The target is the tellurium resistance protein TerE from Serratia marcescens.

Target sequence: MAVSLVKGGNVSLTKEAPTMNVAMVGLGWDARVTDGQGFDLDASVFAVGEDGKVLSDAHFIFFNNKTSPDGAVEHQGDNRTGEGDGDDEQVKIDLTKVSADIKKLVFAVTIYDAEARKQNFGMVSNSFMRVYNNDNGTEIARFDLSEDASTETAMVFGELYRHGAEWKFKAVGQGFAGGLAALASQHGVNI

Starting binder: DPYMRTPEEQRKFEALLRELVAIARRQGFPESLIQEVVEAFRRRLEREDAGVVLLMLRSQIRNLPNMTPEELREYLRRN

Co-folded model of the target and the binder:
Amino acid sequence: MAVSLVKGGNVSLTKEAPTMNVAMVGLGWDARVTDGQGFDLDASVFAVGEDGKVLSDAHFIFFNNKTSPDGAVEHQGDNRTGEGDGDDEQVKIDLTKVSADIKKLVFAVTIYDAEARKQNFGMVSNSFMRVYNNDNGTEIARFDLSEDASTETAMVFGELYRHGAEWKFKAVGQGFAGGLAALASQHGVNI
Amino acid sequence: DPYMRTPEEQRKFEALLRELVAIARRQGFPESLIQEVVEAFRRRLEREDAGVVLLMLRSQIRNLPNMTPEELREYLRRN
Repeated sequence: MAVSLVKGGNVSLTKEAPTMNVAMVGLGWDARVTDGQGFDLDASVFAVGEDGKVLSDAHFIFFNNKTSPDGAVEHQGDNRTGEGDGDDEQVKIDLTKVSADIKKLVFAVTIYDAEARKQNFGMVSNSFMRVYNNDNGTEIARFDLSEDASTETAMVFGELYRHGAEWKFKAVGQGFAGGLAALASQHGVNI
Repeated sequence: DPYMRTPEEQRKFEALLRELVAIARRQGFPESLIQEVVEAFRRRLEREDAGVVLLMLRSQIRNLPNMTPEELREYLRRN
């Protein structure tokens, strides 16, 4: 039975799925086509330390850098065919391999080329982030982003973070200006 | 113009591109393949957000020492 989170809420993945070693993070959305230009949304992960900054540029996981240095975080690529629950993108996380210096994994979705295409998250509906056990497919927790209209082109959907000996999932749903490059710079990635 | 980049972004791009070329030559990549990569990044810079292109270029520079020519050709086909 999956936990439904509200914005700002959290849940212990460790308590809900105590035997889970490998989590899958599914991210999904529905985006309207405008003027013959579809939406291209991409998921990214910032693997950050105590200061909220990536440990290195290699700890910014995106379409051009799909695997973290410790091998723990693996971007699965674009899955528009949506086997199972209709995730648009998936990120596999081996919780046992995440370096101890990484305190938080920040999951963001950005709209590619949004300024030129005049696109923003106000045009995107039914966005969600969910965590399921990779071994058995059981959904553990889900955050459906609410109807908060946003004129921004990047959104942090949620975070997986250490709290004591546990991994927790926090529902965020926060928009950011400036797209992927600005969000990456904010998390300490060199531009 | 949403694709307009600053002089600083242009200078960063050229410096990173030179670095990528230097690495590829040191690894013995064919010159024709190196030229294909250079042209692909120049085309991206003209059509896409400069910040994103810089992120991609930095990532490719980091990856290149661990790539074969065939892997680089595959990257170009996909991107």

Every structure and outcome here reflects a computed view of the interface, not a laboratory measurement.

Variant 1 puts threonine in place of Ile23, a residue of the binder's first helix with no steady target contact. In the model, this renders the binder stickier toward the target. Threonine makes no steady contact either, so the contacts do not explain the gain. This variant becomes the running best.

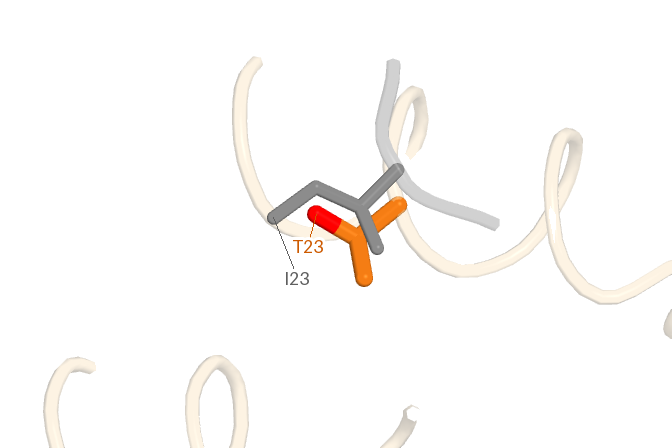
Threonine in place of binder Ile23, with the old side chain gray and the new orange; target residues, blue in close-ups, are too distant to appear. In every panel, a dashed line is a polar contact in that particular model; some don't hold up in repeat predictions, and the text doesn't count them.

Variant 2 puts phenylalanine in place of Arg44, tryptophan in place of Glu48, histidine in place of Met56 and asparagine in place of Ser59. Arg44 and Glu48 hydrogen-bond to target Tyr112, while Met56 and Ser59, on the binder's third helix, cover target Phe62, Phe63 and Asn64. These substitutions are expected to lower affinity sharply. No reliable binding pose emerges, and no single change can be blamed.

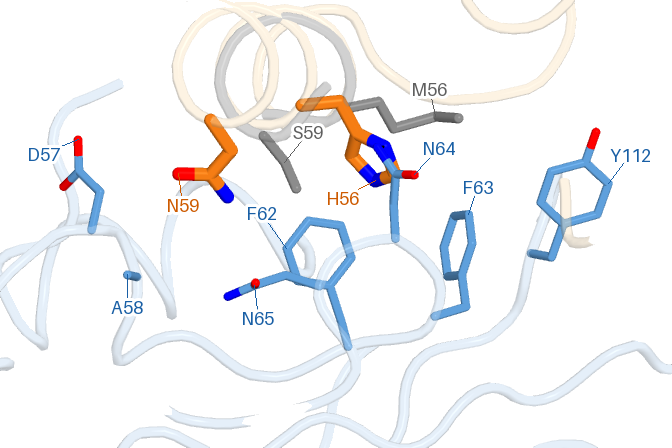
Histidine and asparagine in place of binder Met56 and Ser59, with target Phe62, Phe63 and Asn64.

Variant 3 has valine in place of Lys12, which reaches from the first helix to hydrogen-bond with the backbone of target Ile191. The prediction is a loss in affinity. Valine has no lasting contact, the binder shifts, and its Leu54 leaves target Ile191. Lysine's long, polar side chain probably helps tether the end of the target chain.

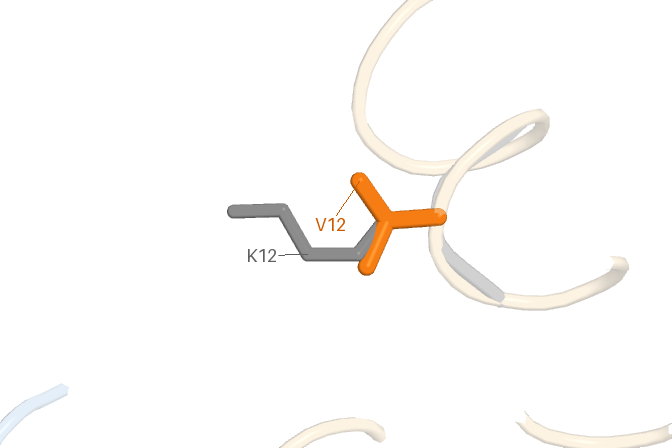
Valine in place of binder Lys12, with the old binder laid onto the new pose.

Variant 4 puts serine in place of Arg44, asparagine in place of Arg47, and isoleucine in place of both Glu48 and Leu55. The first three sit by target Tyr112 and Asp113, while Leu55, on the third helix, nestles among target Phe60, Ala181, Ala184 and Ile191. The modelled binder becomes less sticky. Ile55 still occupies the hydrophobic patch, but positions 44 and 48 lose their hydrogen bonds to target Tyr112, which may contribute.

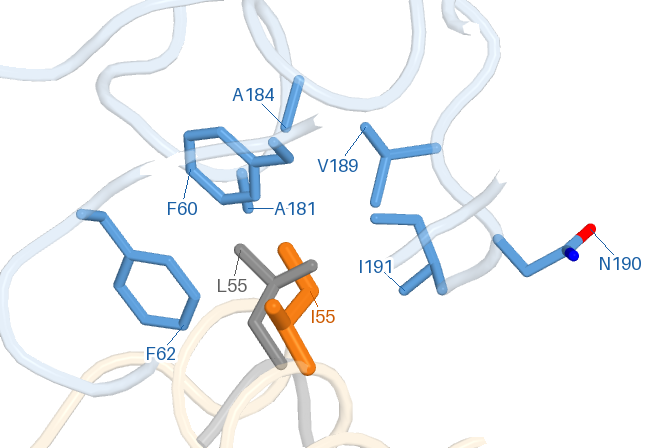
Isoleucine in place of binder Leu55, among target Phe60, Phe62, Ala181 and Ile191.

Variant 5 has tyrosine in place of Arg58, a third-helix residue that lies against target Asn190 and Ile191 and hydrogen-bonds to the latter's backbone. This is expected to lower affinity greatly. The binder has no dependable placement, perhaps because a rigid ring fits poorly where a flexible chain lay.

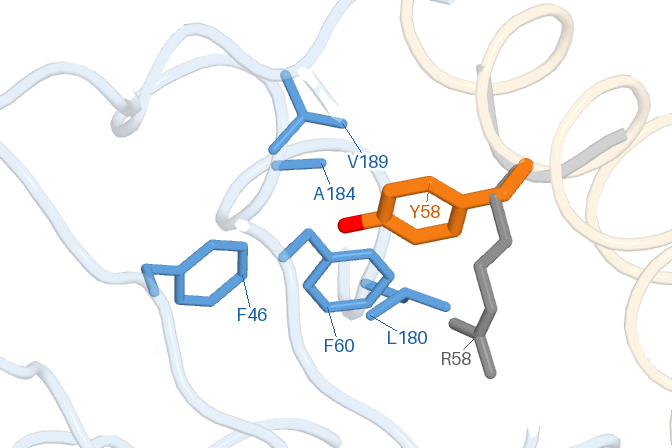
Tyrosine in place of binder Arg58, with the old binder overlaid on the new pose and target Phe46, Phe60 and Val189 drawn.

Variant 6 puts serine in place of Gln60, which hydrogen-bonds from the third helix to target Asn64. The computed result is a large loss in affinity. Serine keeps that bond, but binder Lys12 and Glu48 lose theirs. The shorter side chain may reach its partner only at the expense of contacts elsewhere.

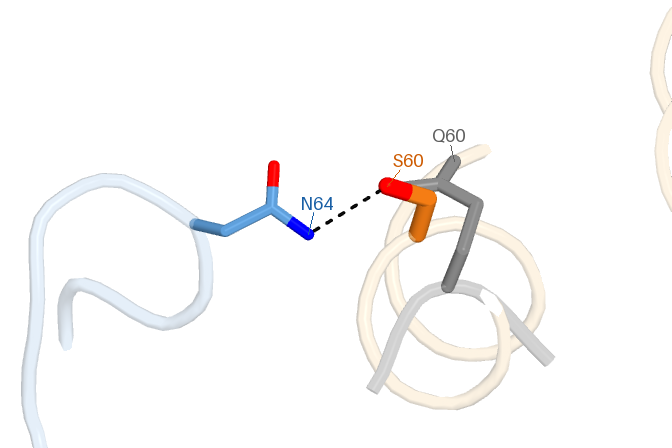
Serine in place of binder Gln60, beside target Asn64.

Variant 7 has tyrosine in place of Met56, which rests on target Phe63 and Asn64 and bonds to the latter through its own backbone. In the prediction, this renders the binder far less sticky. Tyrosine touches target Phe62, Phe63 and Leu180 but leaves Asn64, whose backbone also loses its bond to binder Ser59. The bulky ring probably disturbs a close fit that flexible methionine allows.

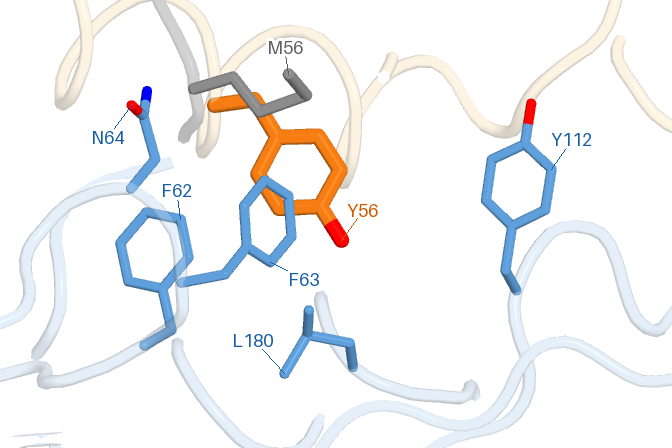
Tyrosine in place of binder Met56, with target Phe62, Phe63, Asn64 and Leu180.

Variant 8 puts valine in place of Leu55, histidine in place of both Arg58 and Arg62, and glutamate in place of Arg78. Leu55 and Arg58 meet at target Ile191, Arg62 leans on target Asp57 and Ala58, and Arg78 has no steady partner. The set is expected to lower affinity steeply. With no trustworthy pose, weakened packing along the third helix is only a possible cause.

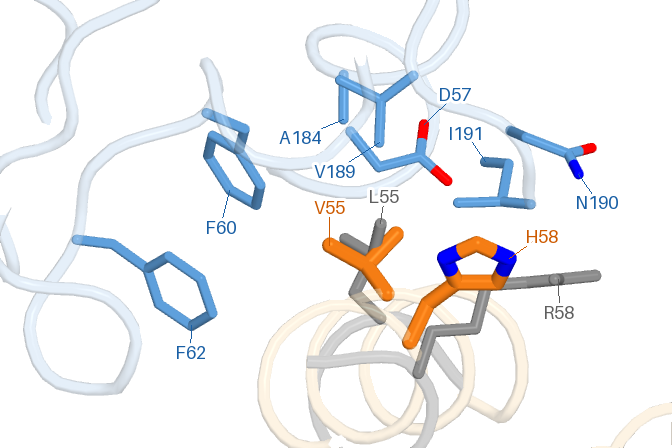
Valine and histidine in place of binder Leu55 and Arg58, with target Phe60, Asn190 and Ile191.

Variant 9 has asparagine in place of Pro2, glycine in place of Glu48, valine in place of Met56 and leucine in place of Ser59. Pro2 touches target Glu115, Glu48 holds target Tyr112, and the others bond to target Asn64. The prediction is a loss in affinity. The pose moves, positions 2 and 48 disengage, and Val56 and Leu59 pack without those bonds. Nonpolar contact seems a poor replacement for the polar links.

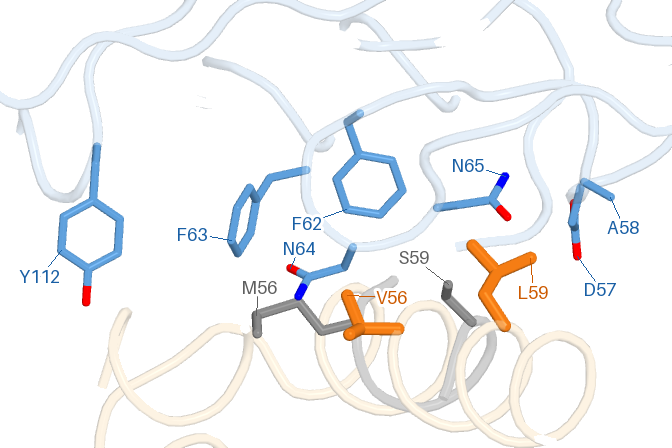
Leucine and valine in place of binder Ser59 and Met56, with target Asp57, Phe62 and Asn64.

Variant 10 puts tyrosine in place of Ser59, which sits against target Phe62 and hydrogen-bonds to both the backbone and side chain of target Asn64. As modelled, the binder becomes much less sticky. It finds no convincing pose, suggesting that this site has little room for a ring.

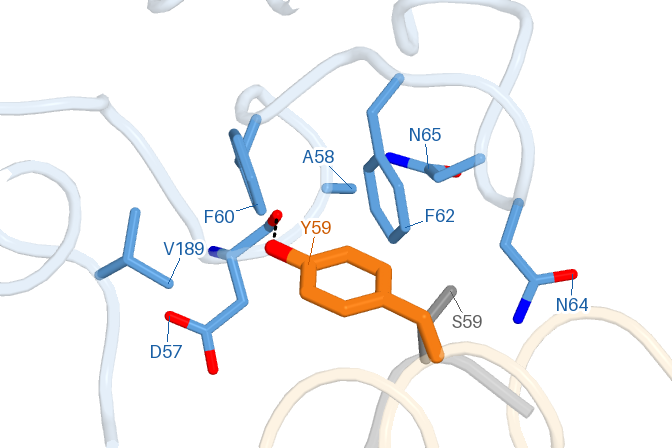
Tyrosine in place of binder Ser59, with target Phe60, Phe62 and Asn64.

Variant 11 has asparagine in place of Pro2, methionine in place of Leu54, glutamine in place of Asn63 and serine in place of Arg78. The first three contact target Glu115, Ile191 and the Asn64 backbone respectively, while Arg78 has no regular partner. The combination is expected to lower affinity. Those contacts survive, but binder Tyr3 and Lys12 lose hydrogen bonds, so the cost may be indirect.

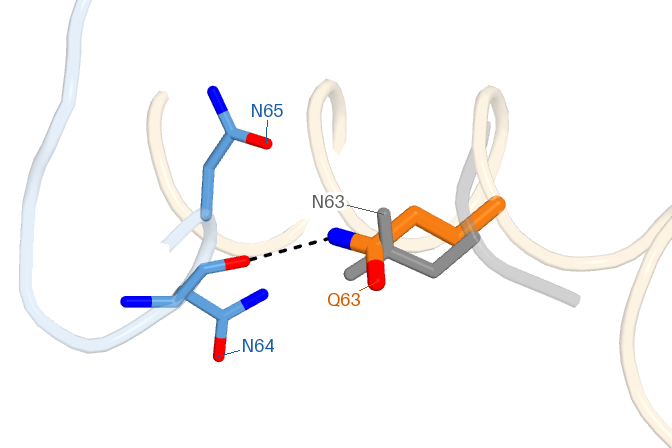
Glutamine in place of binder Asn63, beside target Asn64 and Asn65.

Variant 12 puts arginine in place of Pro2, histidine in place of Ser59, leucine in place of Asn63 and lysine in place of Arg78. Pro2 touches target Glu115, Ser59 and Asn63 bond to target Asn64, and Arg78 lacks steady contact. The computed outcome is a large loss in affinity. No pose is reliable. Crowding at position 59 would fit the tyrosine result, though it is not isolated here.

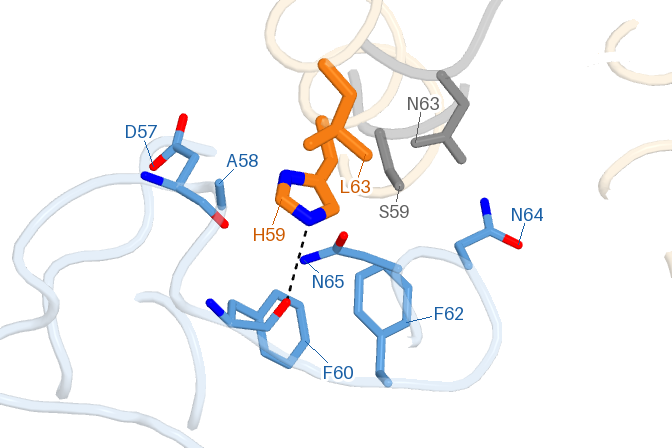
Histidine and leucine in place of binder Ser59 and Asn63, with target Phe62, Asn64 and Asn65.

Variant 13 has lysine in place of Arg44, phenylalanine in place of Leu45, glutamate in place of Gln60 and tryptophan in place of Tyr75. On the second helix, Arg44 bonds to target Tyr112 and Leu45 has no steady contact. Gln60 and the fourth helix's Tyr75 both bond to target Asn64. In the model, the set renders the binder stickier. Glu60 and Trp75 keep those bonds, Lys44 and Phe45 make no lasting target contact, and binder Leu55 gains target Leu180. No one substitution can take the credit, and all four enter the running best.

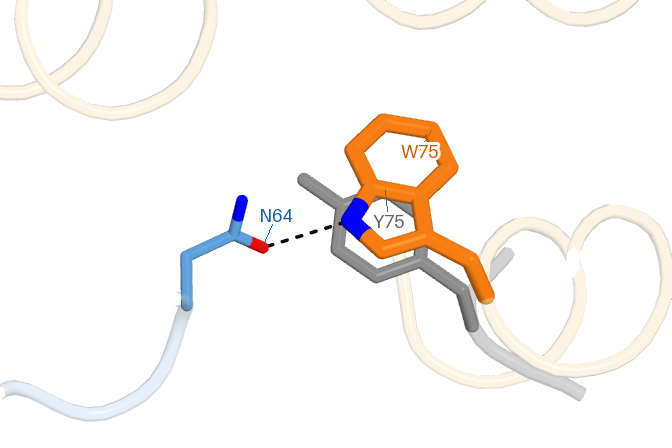
Tryptophan in place of binder Tyr75, beside target Asn64.

Variant 14 puts serine in place of Arg58, the partner of target Asn190 and Ile191. This is expected to leave affinity roughly intact. Serine gives up those contacts, so they appear dispensable, and tyrosine's earlier penalty more likely comes from its ring. The running best keeps arginine.

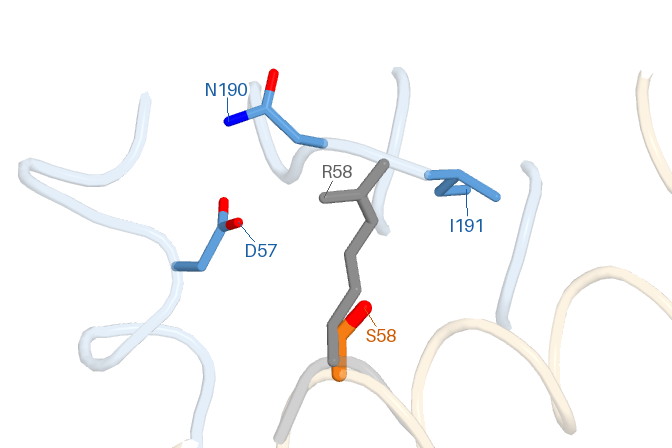
Serine in place of binder Arg58, with target Asp57, Asn190 and Ile191.

Variant 15 restores glutamine in place of Glu60, which hydrogen-bonds to target Asn64. The prediction is a slight gain in affinity. The bond persists, while binder Leu55 leaves target Leu180. A neutral amide, able to both donate and accept hydrogen bonds, may suit asparagine a little better. This becomes the running best.

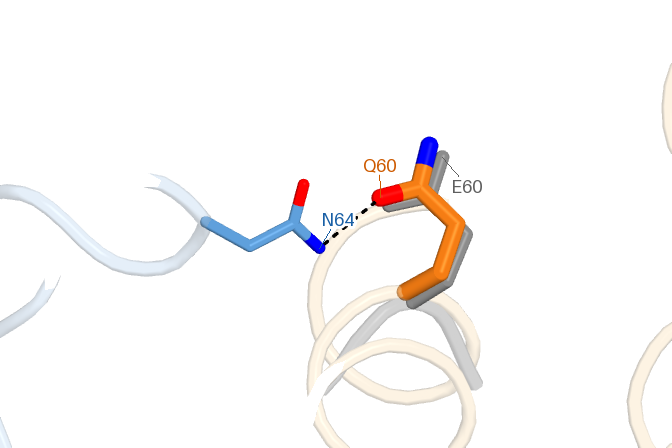
Glutamine in place of binder Glu60, beside target Asn64.

Variant 16 has glycine in place of Ala24, glutamate in place of both Gln27 and Arg43, and lysine in place of Glu46. All lie on the first two helices without steady target contact. The modelled binder is about as sticky as before. The new residues also stay out of the interface, which probably explains the result, and none is carried forward.

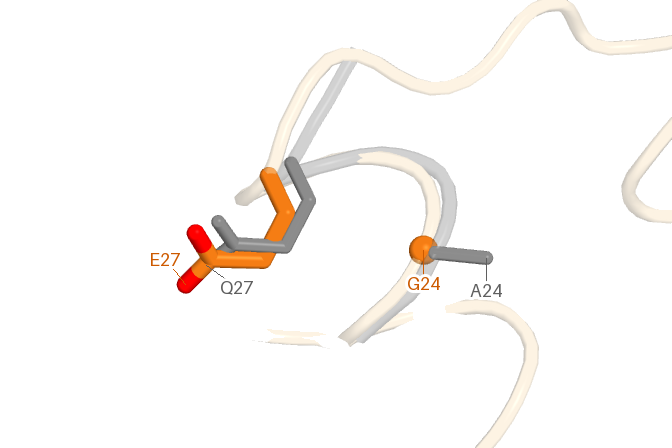
Glycine and glutamate in place of binder Ala24 and Gln27, with no target residue near enough to draw.

The best design overall is variant 15, which differs from the start by Thr23, Lys44, Phe45 and Trp75 and is predicted to bind far better, with a confidently modelled interface.

Final binder: DPYMRTPEEQRKFEALLRELVATARRQGFPESLIQEVVEAFRRKFEREDAGVVLLMLRSQIRNLPNMTPEELREWLRRN

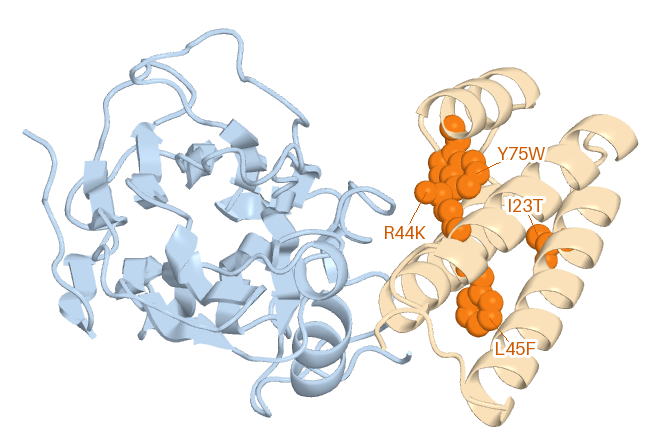
The final complex, with the target pale blue, the binder pale orange and side chains that differ from the start as orange spheres.

For this target, the predictions favor a binder whose third helix spans the hydrophobic patch around target Phe60 and Ile191 and the loop around target Asn64. On the binder, that means leucine at 55 for the patch, flexible methionine at 56 and small, polar serine at 59. Binder Gln60, Asn63 and Trp75 add hydrogen bonds to target Asn64, with glutamine at 60 slightly preferred to glutamate and greatly to serine. At the edges, the predictions favor keeping binder Lys12 on the backbone of target Ile191 and, less certainly, binder Glu48 on target Tyr112. Binder position 58 tolerates serine as well as arginine. Bulky rings at 56, 58 and 59 are best avoided, since tyrosine at any one of them brings a large predicted loss.